On the small ribosomal subunit protein uS10, the surface this binder covers centers on a proline-rich loop, flanked by strands bearing lysines and arginines and by a helix with an exposed tyrosine.

The target sequence is: MENSNLSKLKNKIRIILRSYHYKNIIEAVNNIMSIAFKTGSVFKGPVPLPVIKKKFAVNRSPHSDKESMDIFEIRIYKRLLDIIQPSPSTVDELKKLNLSSGVDINIII

The starting binder, 70 residues long, is: GNEVEYPFYVKAKSEEDAKRKLRRVIRKHGFTRFRVEFVDRDEDGYYLDAILPVELTEDQAEAIAEELEQ

The predicted pose of the binder on its target:
Amino acid sequence: MENSNLSKLKNKIRIILRSYHYKNIIEAVNNIMSIAFKTGSVFKGPVPLPVIKKKFAVNRSPHSDKESMDIFEIRIYKRLLDIIQPSPSTVDELKKLNLSSGVDINIII
Amino acid sequence: GNEVEYPFYVKAKSEEDAKRKLRRVIRKHGFTRFRVEFVDRDEDGYYLDAILPVELTEDQAEAIAEELEQ
Repeated sequence: MENSNLSKLKNKIRIILRSYHYKNIIEAVNNIMSIAFKTGSVFKGPVPLPVIKKKFAVNRSPHSDKESMDIFEIRIYKRLLDIIQPSPSTVDELKKLNLSSGVDINIII
Repeated sequence: GNEVEYPFYVKAKSEEDAKRKLRRVIRKHGFTRFRVEFVDRDEDGYYLDAILPVELTEDQAEAIAEELEQ
């Protein structure tokens, strides 16, 4: 029951998931699918996005040789989802999920 | 050096089977120059990276992922 006066794209929201843990992304996708199903919204995706890698070099010991450095890498996994014709309850449930998960859920309307 | 890495999870009995499935799907969608690397596994499958020379479009990435799940 919104009284918007302008043409707007209220037919779709876009969700970007980010996490250091692939398994958390997979569980988040499943939870979002469940929310969409419960609230009567149509789910599109998931679309895998490129991994973000961040590399750090750390000296392993007092060795001065650069060949003795350790390279540590962290990976940030990303997924893209669209929910078609979301209801207000869909958005409310997604916000609750974001607060309780180990996943950064970015909702773009 | 502008390689782009995409993560996939593939249910399979072995690493070789998982890689074979992923390569087959990627090739079916028109990509022939790429690598697949093992990342991790769990009890049901394998976490793999597909390393491609170009970034996939959203439609291409979705299509590959959707077919892989079938």

The binder's first strand runs along the target's P48 to V51 stretch, its third strand reaches target Y22, and its second helix meets target R14 and K44. Every structure and every shift in binding here is computed, not measured. Each variant is built on the best design so far, called the parent.

Swapped into the starting design, P7->L, R41->E and Y47->M together boost predicted binding. In the first strand, L7 makes a backbone hydrogen bond to target R79 that proline lacked. M47 keeps target Y22 but loses K23, while second-strand position 41 has no steady contact either way. No single substitution can take the credit, and all three carry forward.

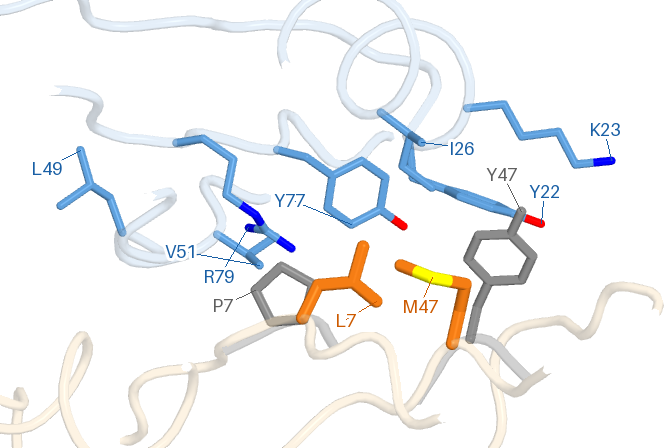
P7->L and Y47->M near target Y22, Y77 and R79, with old side chains gray, new ones orange and target residues blue. Dashes in these pictures mark polar contacts in a single prediction; a bond that most other predictions lack is treated as absent in the text.

L7->I is likely very detrimental to binding. Isoleucine keeps leucine's contacts and adds target V51, but binder E5 loses its packing on V51 and its salt bridge to target R75. Branching next to the backbone may nudge the strand out of place.

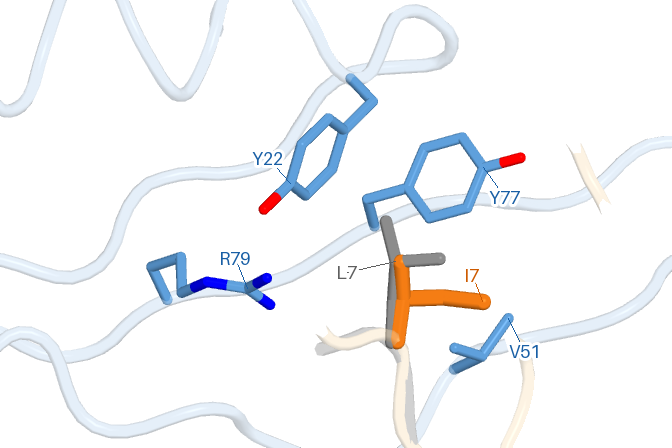
L7->I among target Y22, V51, Y77 and R79.

With Y6->L, predicted affinity falls sharply. The first-strand tyrosine lies against target P48, L49 and P50, and with leucine the binder cannot be placed reliably. Aromatic rings stack well on prolines, which may be what leucine misses.

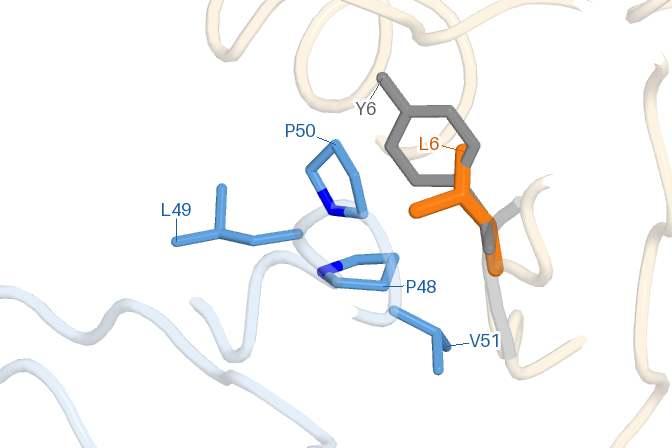
Y6->L beside target P48, L49 and P50.

Engineered into the parent, V4->Y loosens modelled binding. Valine, early in the first strand, rests on target P50, whereas tyrosine finds no lasting partner. New contacts elsewhere, with target K23 and I26, apparently do not compensate.

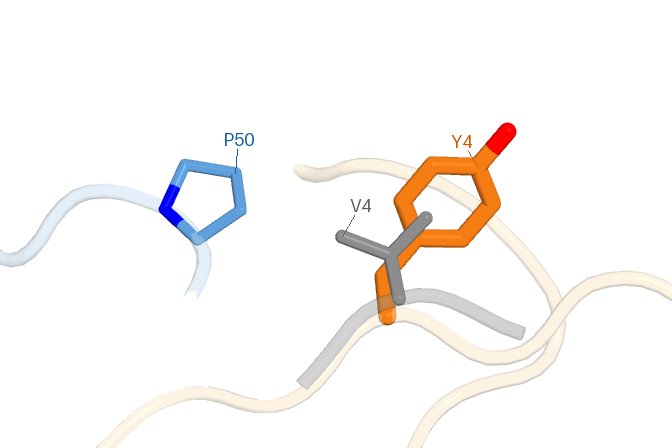
V4->Y next to target P50.

When D40->M, M47->F and E55->Y are applied, binding is expected to weaken. F47 adds target I26, and Y55, in a loop, stays on target P50. Second-strand position 40 trades its hydrogen bond and packing with target Y22 for contact with K23, a possible cost that this variant does not isolate.

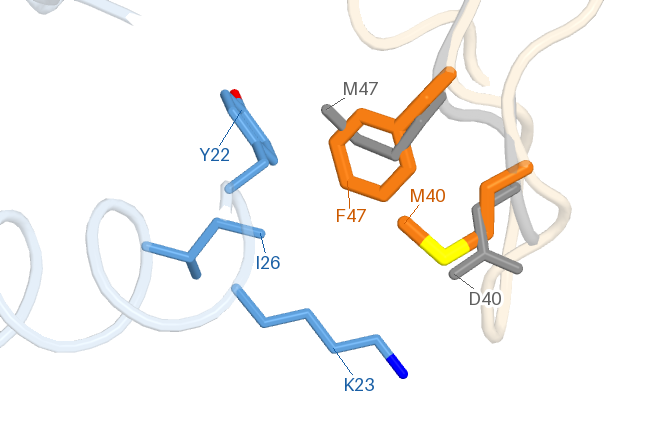
M47->F and D40->M near target Y22, K23 and I26.

The Y6->V variant is predicted to bind far more weakly than the parent. Once again, no dependable bound arrangement emerges. Valine is hydrophobic but presumably too small to span target P48 through P50 as the ring does.

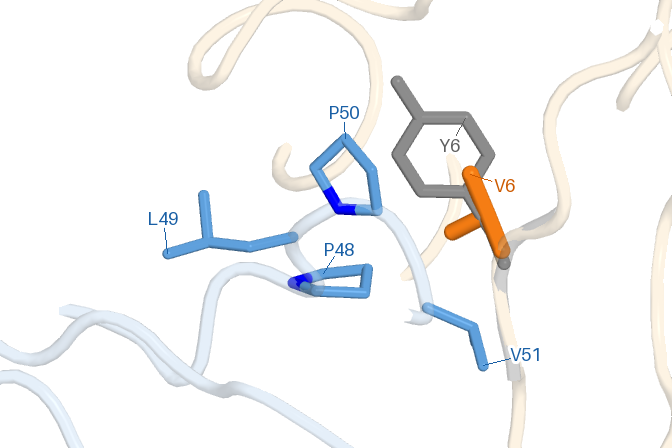
Y6->V, laid onto the parent's pose, beside target P48 through V51.

Introduced into the parent, F8->L boosts computed binding. Both side chains sit against target P48 from the first strand, so the contacts do not explain the gain. This variant becomes the parent.

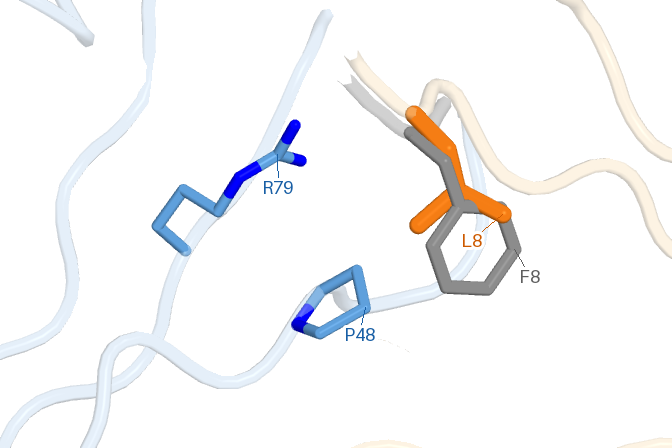
F8->L near target P48 and R79.

Relative to that parent, L7->W is likely to harm binding severely. Tryptophan retains target Y22, Y77 and the backbone bond to R79, and it adds V51, as isoleucine did. Shape seems to matter more here than touching extra residues.

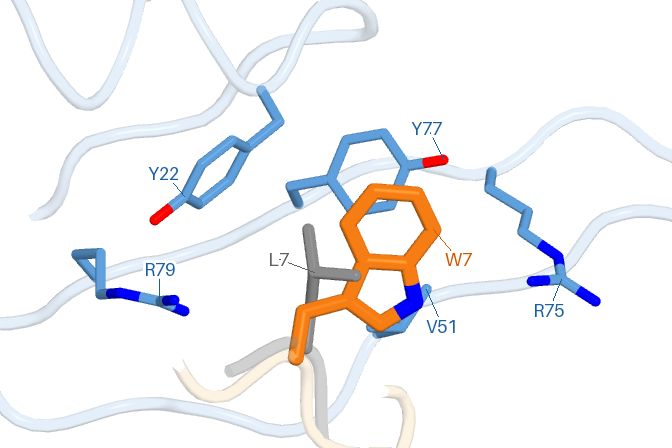
L7->W among target Y22, V51, Y77 and R79.

With D49->N, predicted affinity stays about where it was. The third-strand aspartate forms a salt bridge with target R75, while neutral asparagine only grazes R75 and V51. That charge pair appears dispensable, though the parent keeps D49.

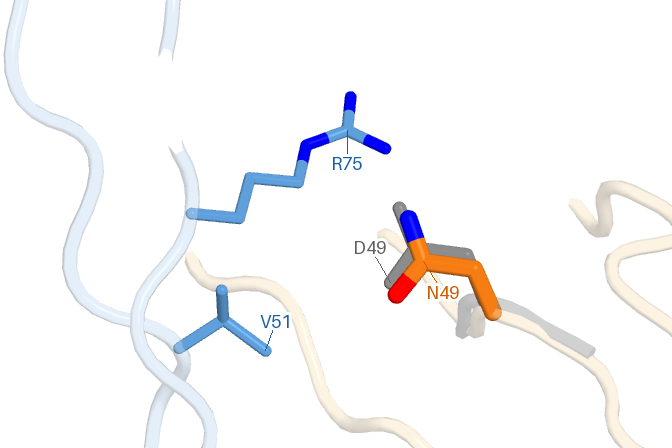
D49->N beside target V51 and R75.

Built in together, E55->L, E58->S and E62->D greatly loosen modelled binding. In the parent, E55 touches target P50, while E58 and E62 reach from the second helix to pair with target R14 and K44. The variant has no trustworthy placement, and the blame cannot be divided.

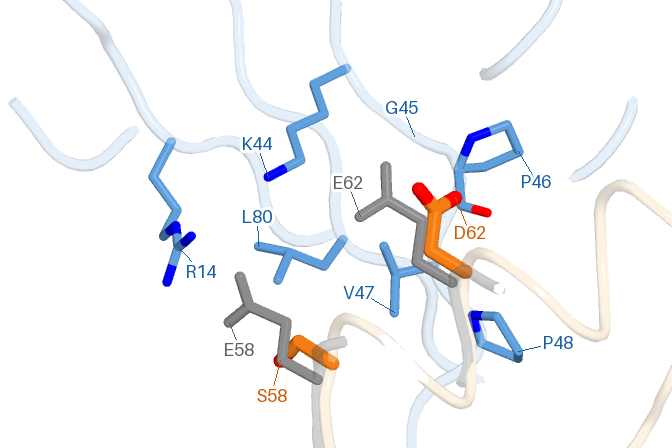
E62->D and E58->S, laid onto the parent's pose, near target R14, K44 and L80.

Once L8->F, E55->P and A65->G are applied, binding is expected to weaken markedly. F8 still meets target P48, but P55 lets go of target P50 and G65 loses alanine's contact with P48. Undoing the earlier gain at position 8 probably hurts, and glycine may also destabilize the second helix.

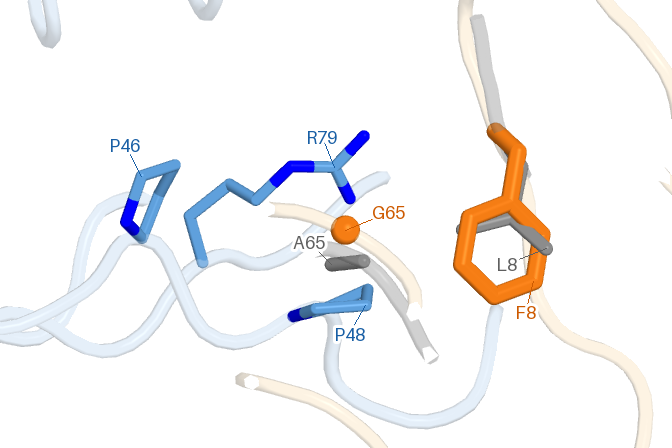
L8->F and A65->G around target P46, P48 and R79.

The variant with L7->V, L8->M and E58->M shows much weaker predicted binding than the parent. V7 exchanges target Y22 for V51, M8 only brushes target P48, and M58 keeps target L80 without the salt bridge to R14. Poorer first-strand packing is a plausible contributor.

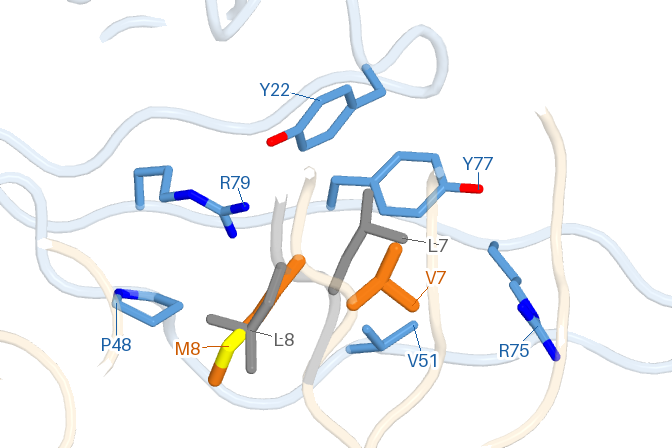
L7->V and L8->M near target Y22, P48, V51 and Y77.

Swapped into the parent, L8->T badly impairs computed binding. Leucine leans on target P48, but with threonine there is no convincing model of the complex. A small, polar side chain is probably a poor partner for the proline ring.

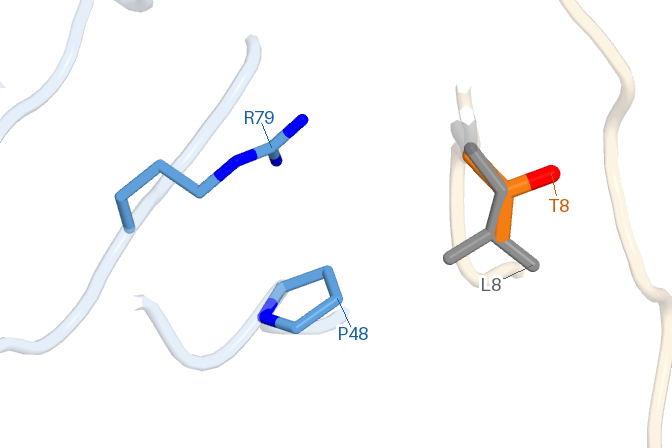
L8->T beside target P48 and R79.

Together, Y6->V, L7->N and D40->M are likely very detrimental to binding. They replace side chains that cover the target's proline-rich loop, Y77 and Y22, and the binder's position becomes uncertain. Y6->V was very damaging alone, so it may suffice to explain this.

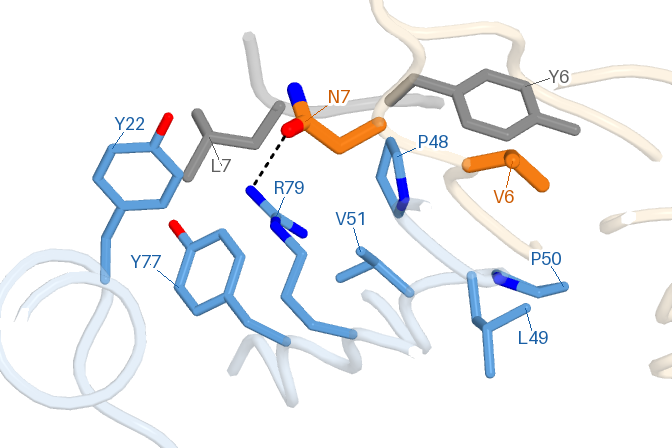
L7->N and Y6->V near target Y22, P48, P50 and Y77.

With E58->K, affinity is expected to stay roughly level. Reversing the charge removes the salt bridge to target R14, yet lysine still lies against target L80. The side chain's long stem may matter more than its charge. The parent is unchanged.

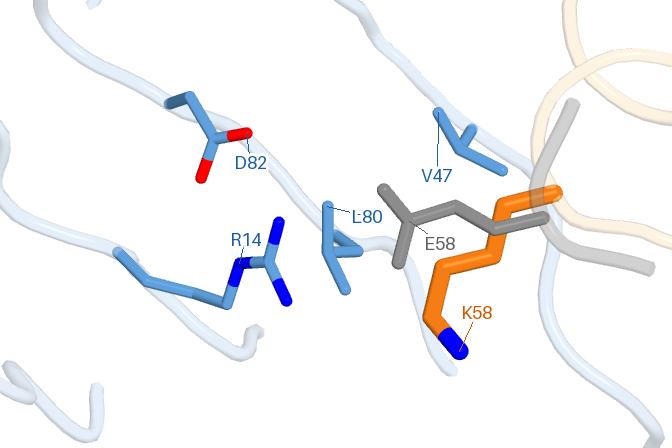
E58->K near target R14, L80 and D82.

Engineered into the parent, M47->Y tightens predicted binding. Methionine touches only target Y22, whereas the restored tyrosine also reaches K23 and I26, its broad ring apparently covering the helix better. This becomes the parent, and it suggests that the first variant improved despite Y47->M.

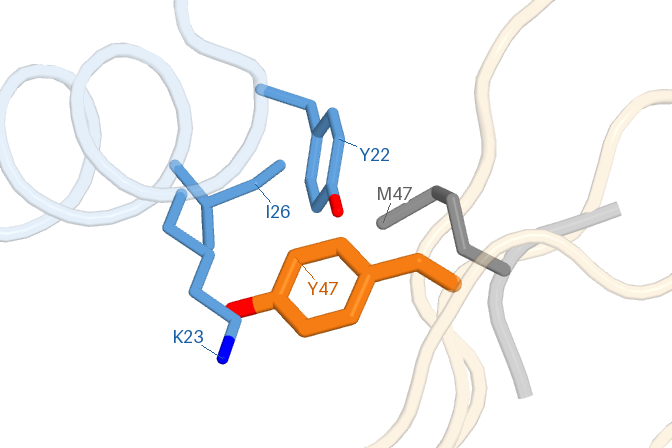
M47->Y against target Y22, K23 and I26.

When D40->N, Y47->K and E62->D are applied, modelled binding weakens. N40 loses target Y22 and K23, and K47 holds only Y22. The shorter D62 keeps target V47 but gives up the salt bridge to K44 and the hydrogen bond to G45. Any of these losses could contribute.

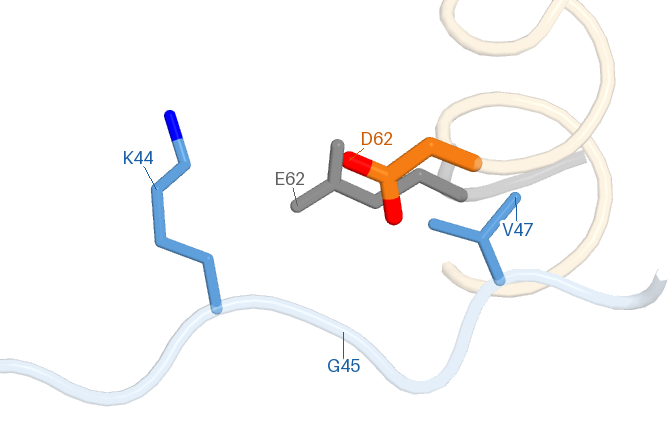
E62->D beside target K44, G45 and V47.

The variant with L7->N, E55->T and D59->E is predicted to bind more weakly than the parent. N7 keeps its backbone bond to target R79 but leaves Y22, and T55 scarcely reaches target P50. In the second helix, positions 59 and 62 both lose their salt bridges to target K44, so the causes remain entangled.

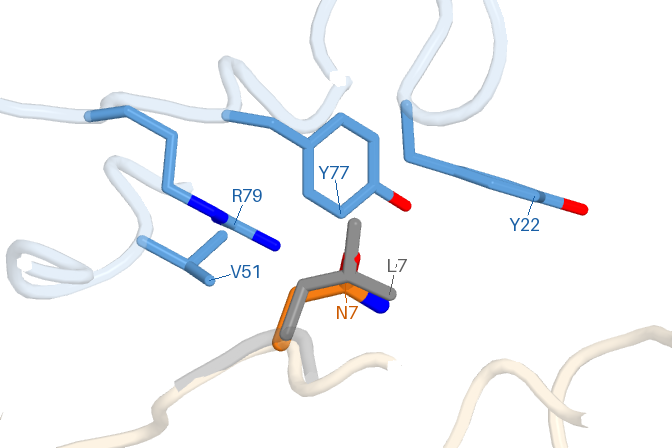
L7->N among target Y22, V51, Y77 and R79.

The best design overall is therefore the parent produced by M47->Y. It differs from the start by P7->L, F8->L and R41->E, and its predicted binding is far better, with a confidently modelled interface.

Its sequence is: GNEVEYLLYVKAKSEEDAKRKLRRVIRKHGFTRFRVEFVDEDEDGYYLDAILPVELTEDQAEAIAEELEQ

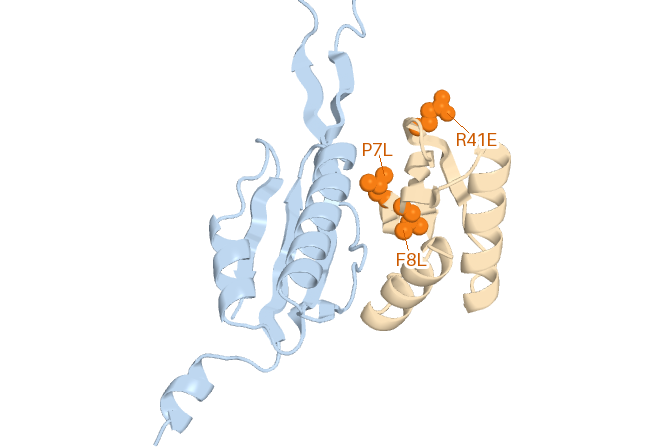
The final complex, with the target pale blue, the binder pale orange and side chains that differ from the start as orange spheres.

For this target, the predictions favor a binder strand that hydrogen-bonds through its backbone to target V51 and R79 and carries closely fitted side chains. That means valine at 4, tyrosine at 6 across the prolines, and leucine at both 7 and 8. Against the target's helix, they favor tyrosine at binder position 47, probably supported by D40.

Acidic binder residues complement the basic rim, though not all seem necessary. The salt bridges from D49 and E58 can each go with little predicted effect, while E55 and E62 look worth keeping, on the evidence of combined substitutions only. The changes to avoid are a smaller aliphatic residue at 6, beta-branched residues at 7 or 8, and bulky rings at 4, 7 or 8, even when they touch more of the target.